Designing a minibinder against a Sutterella RNA 2',3'-cyclic phosphodiesterase

The surface our binder covers is chiefly a helix and the loop after it, where positively charged side chains mingle with nonpolar ones. It belongs to an RNA 2',3'-cyclic phosphodiesterase from Sutterella. Every structure and binding outcome here is a computer prediction, with nothing measured.

The target sequence: MPRVFAALLLPHDVCDALARDAKAFARIDPLARFTRSTNLHLTLAFVGEISTIDARRLSAALRPLCALTPRDITIGRIGTFDRQRILYAGLSPAESLDPVVNEVRSTITRLGLPLDDKPFRAHITLARDWRRGHPPMTLPARTVPLSGPVLMETVKDPRTGMIRYRQVL

The starting binder, 81 residues long: MTAEDLEGLDLDEFRPALAVIFERLERNGDAAGAERTLDLIVQRENPPSDRGRDVARRVERLSDDEFRAAADQIRDVVERR

Modelled complex:
Amino acid sequence: MPRVFAALLLPHDVCDALARDAKAFARIDPLARFTRSTNLHLTLAFVGEISTIDARRLSAALRPLCALTPRDITIGRIGTFDRQRILYAGLSPAESLDPVVNEVRSTITRLGLPLDDKPFRAHITLARDWRRGHPPMTLPARTVPLSGPVLMETVKDPRTGMIRYRQVL
Amino acid sequence: MTAEDLEGLDLDEFRPALAVIFERLERNGDAAGAERTLDLIVQRENPPSDRGRDVARRVERLSDDEFRAAADQIRDVVERR
């Protein structure tokens, strides 16, 4: 059964820029695991393992919610989730995401699908296994359009074992 | 460091060894080598493996002459693939 989550996506050139900017943090903690450009995203809601039929239904139900997605959000603030060992890029104003987050979560619940009920904390994971606490620098501020929401399936590349994200439908 | 030590490792498995190489080059003041190595590190996302950690431990114990040769070998392998 596909393991899925709803996400917003960044323009490809923004993803490439964030991955390049990650070098400053890799100098601080070269053992951390940096998110590849192609894997950068903003998670809206984690669903889990559902049937292919339900994944298709949810993906279709998410499509019209693109009208709620911010086209003008600023990325650049740096944060850490110290317990989870996550280094992330923050988004501002984070409350501009509330309409799309709430409607995505409501849609999942309305379809009778599972939903991880943790509070939403807007972030783009830059690195995992981050051990160095809050770094002393930030990223250049970038104001960008987001796209989606889309339903993403977590897949494992059978040749490399690498985690990849594939859009459902 | 032998070709057998490196044979069959996935590119992501080199990250622990690349980290050791980076830190030693930084300590030795080789800014160009350190920067090249950092470029390779930021492309590796998978969790470390036992084989990758073992390669890193072997690199860590090398003399300066052995280290330079092994660092060049590892970076060349990663860059070519």
């Amino acid at each position: 059964m596909p393991r899925v989550f709803a996400a917003l996506l960044l323009p490809h050139d923004v993803c490439d820029a964030l991955a390049r900017d990650a070098k400053a943090f890799a100098r601080i903690d070269p053992l951390a695991r940096f998110t590849r450009s192609t894997n950068l995203h903003l998670t809206l809601a984690f669903v889990g393992e559902i049937s292919t039929i339900d994944a298709r239904r949810l993906s279709a139900a998410l499509r019209p919610l693109c009208a709620l997605t911010p086209r003008d959000i600023t990325i650049g603030r740096i944060g850490t989730f110290d317990r989870q060992r996550i280094l992330y890029a923050g988004l501002s104003p984070a409350e501009s995401l509330d309409p799309v987050v709430n409607e995505v979560r409501s849609t999942i619940t309305r379809l009778g699908l599972p939903l991880d009920d943790k509070p939403f904390r807007a972030h783009i994971t830059l690195a995992r296994d981050w051990r160095r606490g809050h770094p002393p620098m930030t990223l250049p501020a970038r104001t960008v359009p987001l796209s989606g929401p889309v339903l993403m399936e977590t897949v494992k590349d059978p040749r490399t074992g690498m985690i990849r994200y594939r859009q459902v439908l | 460091m032998t070709a057998e030590d490196l044979e069959g490792l996935d590119l992501d498995e080199f990250r622990p060894a690349l980290a050791v190489i980076f830190e030693r080059l930084e300590r030795n003041g080789d800014a160009a080598g350190a920067e090249r190595t950092l470029d390779l590190i930021v492309q590796r996302e998978n969790p470390p493996s036992d084989r990758g950690r073992d390669v890193a431990r072997r690199v860590e114990r090398l003399s300066d002459d052995e280290f330079r040769a092994a660092a060049d070998q590892i970076r060349d392998v990663v860059e070519r693939r």

Substitutions are always in the binder. Each variant is built on and compared with the reference, the best design so far.

1. Is Q43G an upgrade? Yes, a large predicted upgrade, and it becomes the reference. Gln43, in a binder loop, only grazes the target's Arg36, whereas glycine makes a backbone hydrogen bond to it. The binder's Asn46 also gains contact with target Ile163. Glycine's flexibility and small size may let the loop settle closer.

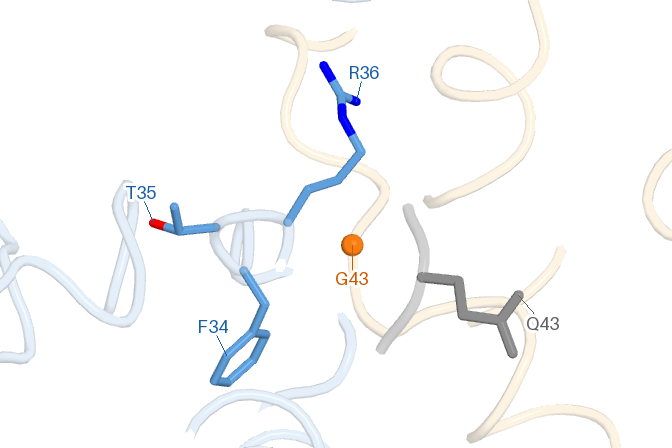
Q43G near target Phe34, Thr35 and Arg36, with the old side chain gray, the new orange and target residues blue. In every panel, a dashed line is a polar contact in that particular model; the discussion ignores those that don't recur across predictions.

2. Suppose we introduce R15P: what happens to binding? Predicted binding decreases sharply. Arg15, in the binder's first helix, hydrogen-bonds to the backbone of target Leu31 and lies against target Arg33 despite their like charges. Proline keeps neither contact and may distort the helix. The salt bridge from binder Asp12 to target Arg36 also goes.

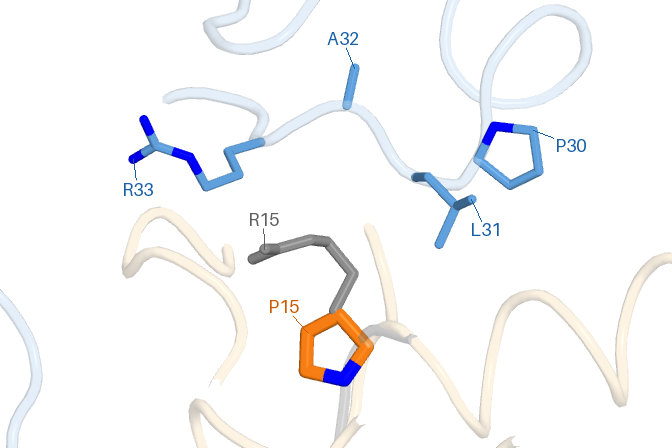
R15P with target Pro30, Leu31 and Arg33.

3. With E35K, is binding increased, decreased or unchanged? Greatly decreased, the model predicts. Glu35, in the second helix, forms salt bridges with the target's Lys23 and Arg27. Lysine loses both and sets a positive charge beside that Lys23, so repulsion is a likely cause.

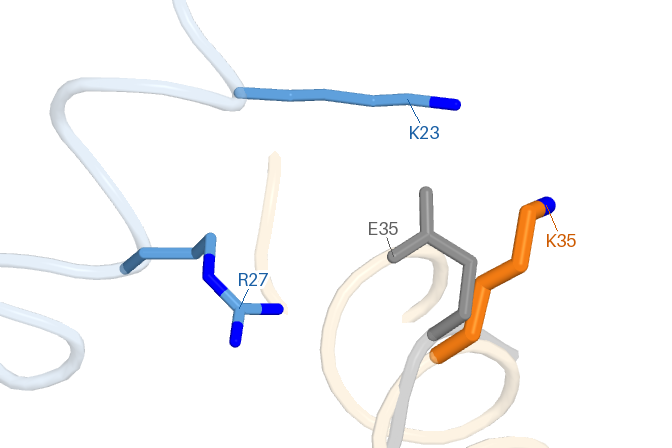
E35K with target Lys23 and Arg27.

4. Are L11Q, R15Y, I41R and E45W together an upgrade? No, a severe predicted downgrade, with no reliable placement of the binder. In the reference, Leu11 touches target Met162, Arg15 bonds to target Leu31, and Ile41 rests on target Pro30. The loop's Glu45 hydrogen-bonds to target Arg33, Arg36 and Asn39 and pairs with target Arg128. Tryptophan cannot reproduce that polar network, but we cannot single out one substitution.

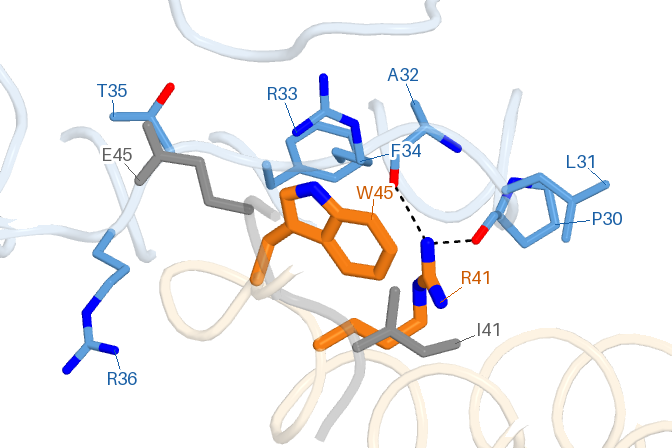
E45W and I41R along the target stretch from Pro30 to Arg36.

5. What happens to binding if we combine I41Y, R44L, E45Y and P47W? It is predicted to fall steeply, and the binder's position becomes uncertain. Arg44 has little contact to lose, but aromatic rings replace Ile41 on target Pro30, Pro47 on target Arg33, and the well-connected Glu45. Crowding or the lost acid could be responsible.

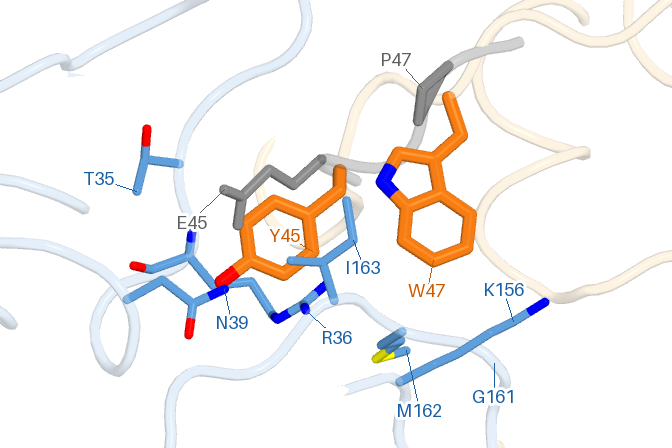
E45Y and P47W, overlaid on the reference pose, near target Arg36, Asn39 and Met162.

6. Does N46G increase binding, decrease it or leave it unchanged? Predicted binding is about unchanged, so the reference stands. The loop's Asn46 hydrogen-bonds to the backbone of target Gly161 and Ile163, while glycine merely brushes target Arg33. Those bonds appear dispensable.

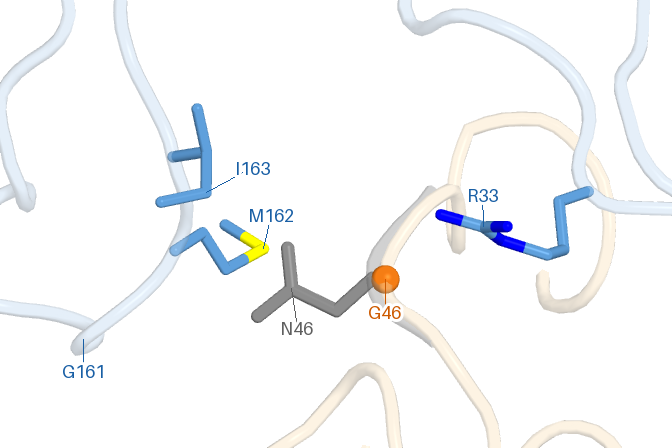
N46G with target Arg33, Gly161 and Ile163.

7. Is N46D an upgrade? No, a large predicted downgrade. Aspartate keeps the bond to target Ile163, loses the one to Gly161, touches Met162 and forms a salt bridge with Arg36. Meanwhile the binder's Gly43 loses its bond to that arginine. Since glycine is tolerated at 46, the new charge may be pulling the loop into a poorer arrangement.

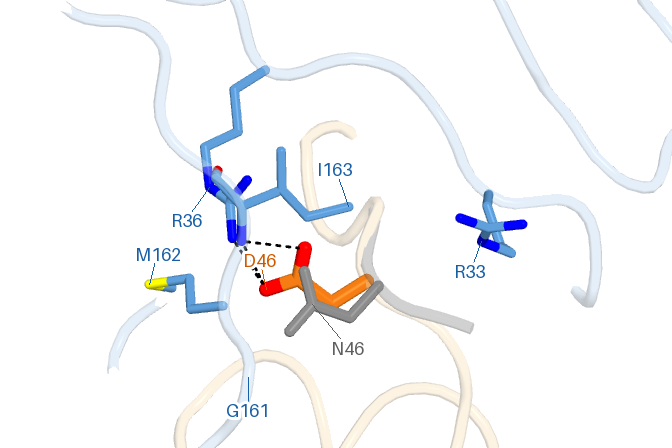
N46D with target Arg36, Gly161, Met162 and Ile163.

8. If we introduce G43L, what happens to binding? The prediction drops heavily. Leucine retains the backbone hydrogen bond to target Arg36, so the contacts do not explain the loss. With glutamine also inferior, we can infer that this loop position prefers having no side chain.

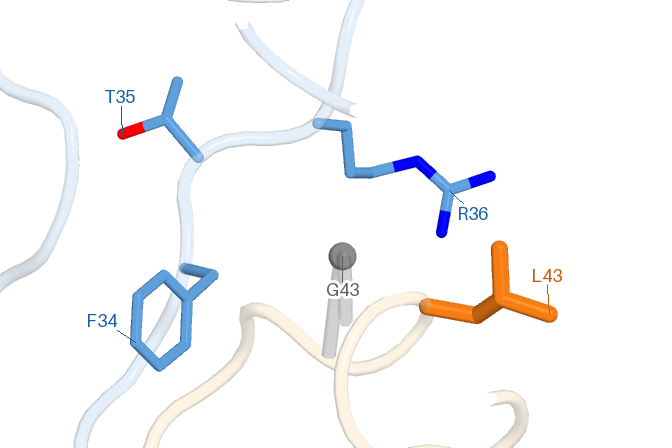
G43L with target Phe34, Thr35 and Arg36.

9. With F22Y, E26Y, L38Y and G43V, is binding increased, decreased or unchanged? Strongly decreased in the prediction, which yields no dependable complex. Tyrosines replace three helix residues that meet target Arg27: Phe22 and Leu38, which lie against it, and Glu26, which pairs with its charge. Valine also restores a side chain at 43, so blame cannot be apportioned.

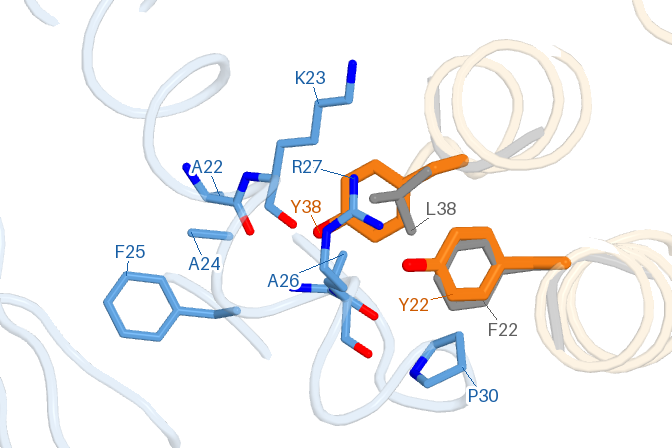
L38Y and F22Y, overlaid on the reference pose, near target Lys23, Ala26, Arg27 and Pro30.

10. Is the combination of F22Q, E23Q, E35R and D39L an upgrade? No, a major predicted downgrade, leaving the binding arrangement unresolved. In the reference, Phe22 and Glu23 cover target Pro30, while Glu35 and Asp39 pair with target Lys23. Removing both of those acids and adding arginine plausibly brings repulsion, though no substitution is isolated.

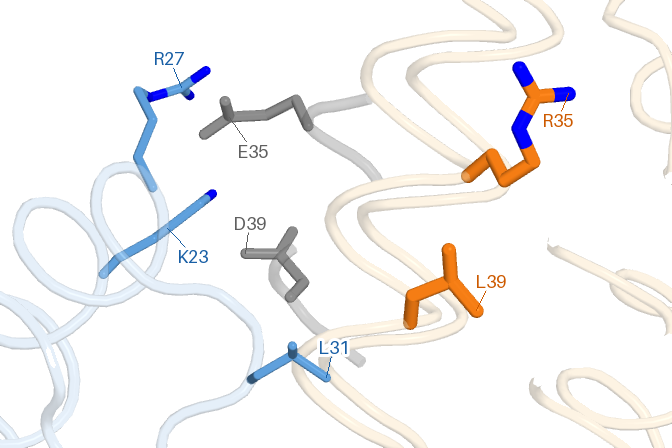
E35R and D39L, overlaid on the reference pose, near target Lys23 and Arg27.

11. What happens to binding with F22L alone? Predicted binding decreases. Phe22, in the first helix, spans target Arg27 and Pro30, but leucine reaches only the proline. Binder Glu23 also loses contact with that proline, and binder Glu35 no longer lies against target Lys23. The broad ring seems to fill this spot better.

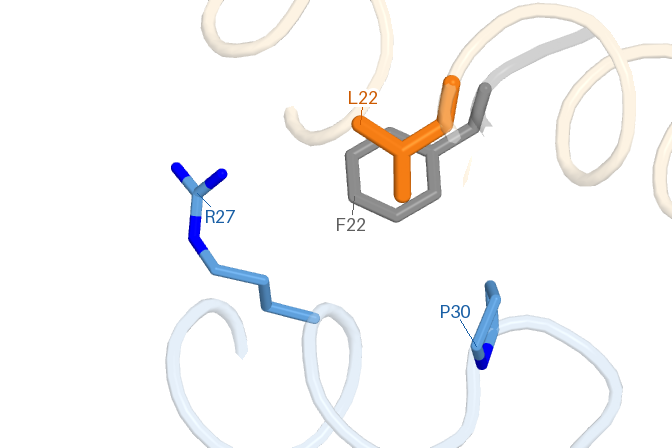
F22L with target Arg27 and Pro30.

12. Does D12G leave binding increased, decreased or unchanged? Decreased, by computation. The first helix loses its salt bridge from Asp12 to target Arg36, and binder Gly43 loses its bond there too. Glycine only skims target Thr160 and Met162. New contacts from binder Asp10 and Leu11 to target Lys156, Thr160 and Gly161 apparently fail to compensate.

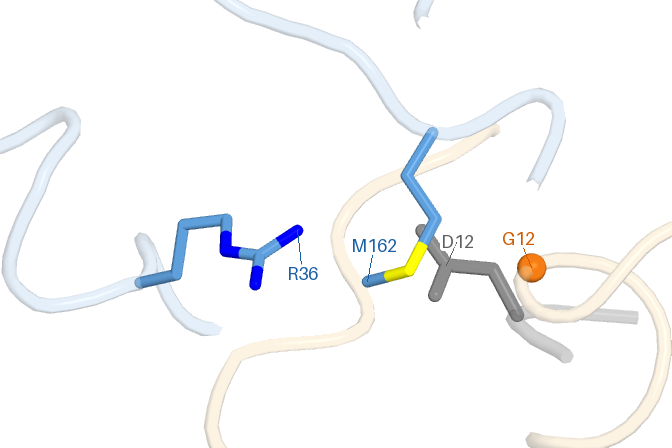
D12G with target Arg36 and Met162.

13. Are E23R, V42I, N46G and Q73L together an upgrade? Yes, a predicted upgrade, and all four carry forward into the new reference. In the first helix, Arg23 keeps glutamate's contact with target Pro30 and adds hydrogen bonds to the backbone of target Arg27 and Ile28, despite nearing target Arg132. In the loop, Val42 touches only target Lys23, while isoleucine also reaches target Ala22 and Phe34. Gly46 makes a backbone bond to target Arg33. Position 73 has no lasting target contact either way, and binder Glu26 loses its salt bridge. Arg23 and Ile42 are plausible contributors, but the credit belongs to the set.

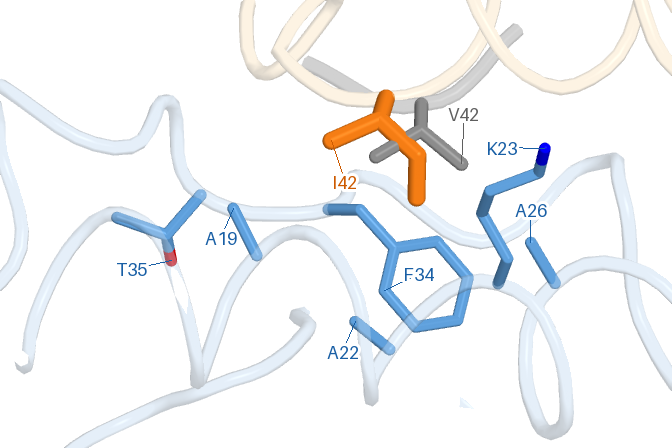
V42I with target Ala22, Lys23 and Phe34.

14. Suppose we now introduce E35M: what happens to binding? Predicted binding stays about level, and we keep the reference. Methionine gives up the salt bridges to target Lys23 and Arg27, but binder Glu26 regains its bridge to that arginine, perhaps compensating. This suggests that lysine's earlier cost came more from added positive charge than from the missing acid.

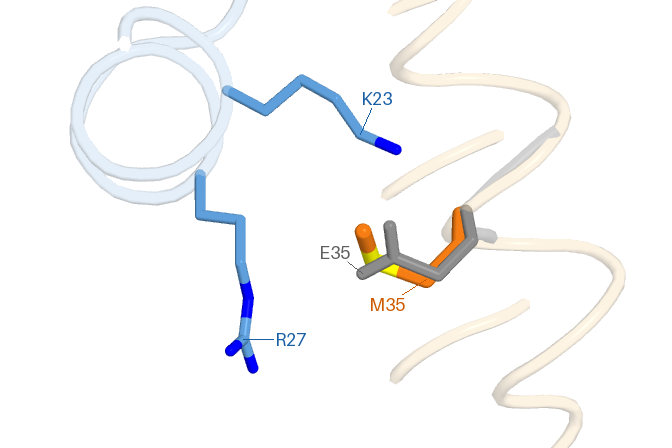
E35M with target Lys23 and Arg27.

15. With E26D, is binding increased, decreased or unchanged? Essentially unchanged in the model, so Glu26 stays. Aspartate forms a salt bridge with target Arg27, which the glutamate hardly reaches, but binder Arg23 loses both hydrogen bonds to the target backbone. Gain and loss may cancel.

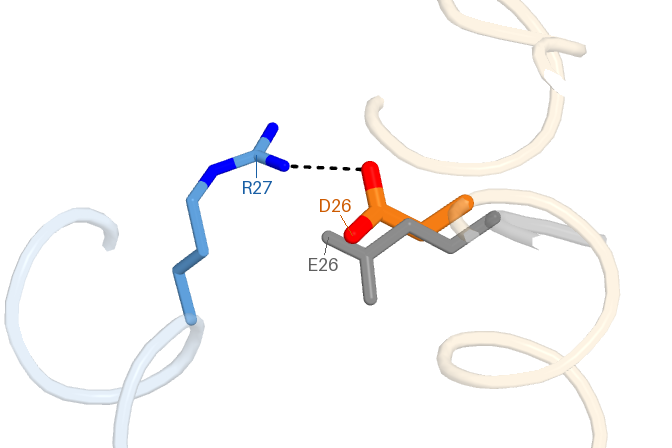
E26D with target Arg27.

16. Is I41V an upgrade? No, more of a predicted sidegrade, and it is not retained. Valine in the second helix still rests on target Pro30, although the neighboring Ile42 loses contact with target Ala22 and Lys23. Either branched nonpolar residue appears adequate.

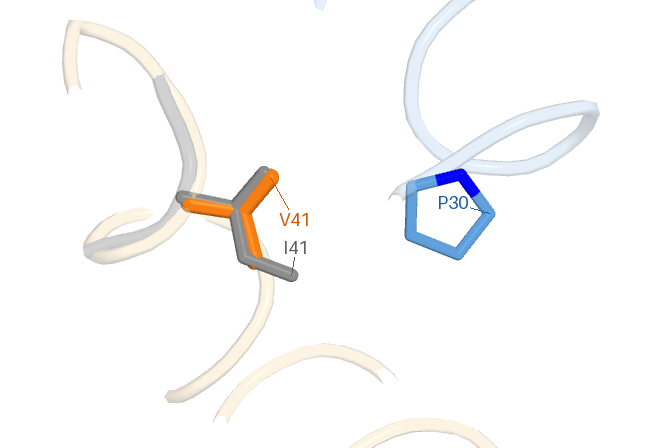
I41V with target Pro30.

17. What happens to binding if we introduce R23P, E26S, G46F and P48V? Predicted binding decreases greatly. Proline loses all of Arg23's contacts and may bend the first helix, while positions 26 and 48 go from marginal contact to nothing steady. Phe46 trades the backbone bond to target Arg33 for contact with target Arg36, Met162 and Ile163. Binder Ile41 also leaves target Pro30. Any of these changes could contribute.

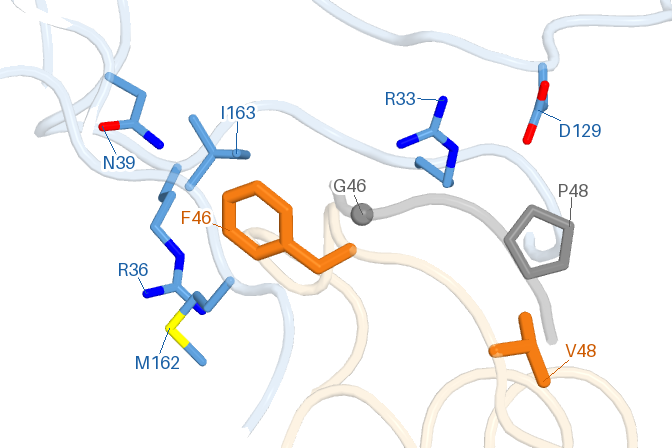
G46F and P48V with target Arg33, Arg36, Asp129, Met162 and Ile163.

The best design overall is variant 13, carrying E23R, V42I, Q43G, N46G and Q73L. It is predicted to bind far better than the start, with a confidently modelled interface.

Its sequence: MTAEDLEGLDLDEFRPALAVIFRRLERNGDAAGAERTLDLIIGREGPPSDRGRDVARRVERLSDDEFRAAADLIRDVVERR

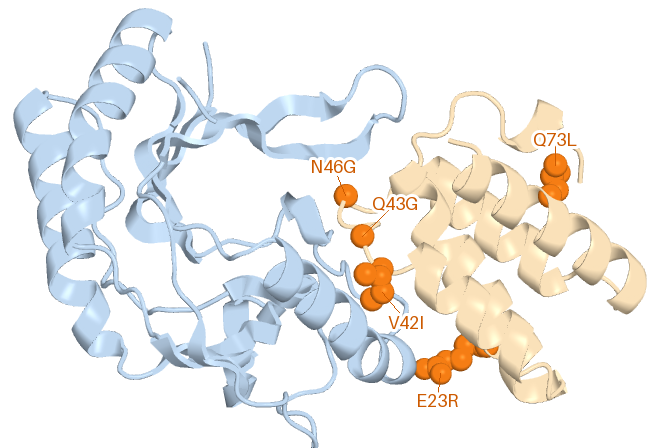
The final complex, with the target pale blue, the binder pale orange and side chains that differ from the start as orange spheres.

What does this target want? The predictions favor nonpolar cover for its helix and Pro30: an aromatic Phe22, supported by Ala19, Leu38, Ile42 and isoleucine or valine at 41. They favor keeping the binder's Asp12 and Arg15, and the best design uses both Arg15 and Arg23 to hydrogen-bond to the target backbone. The binder's Glu35 and Asp39 face target Lys23, although 35 also accepts methionine.

In the binder loop, the predictions favor glycine at 43, whose backbone finally bonds to target Phe34, and glycine or asparagine at 46. Between them, Glu45 reaches target Asn39 and Arg128 and looks central, though it is never changed alone. They disfavor positive charge at 35, aspartate at 46, a bulky side chain at 43, proline at 15, and several large aromatic residues added to the interface at once.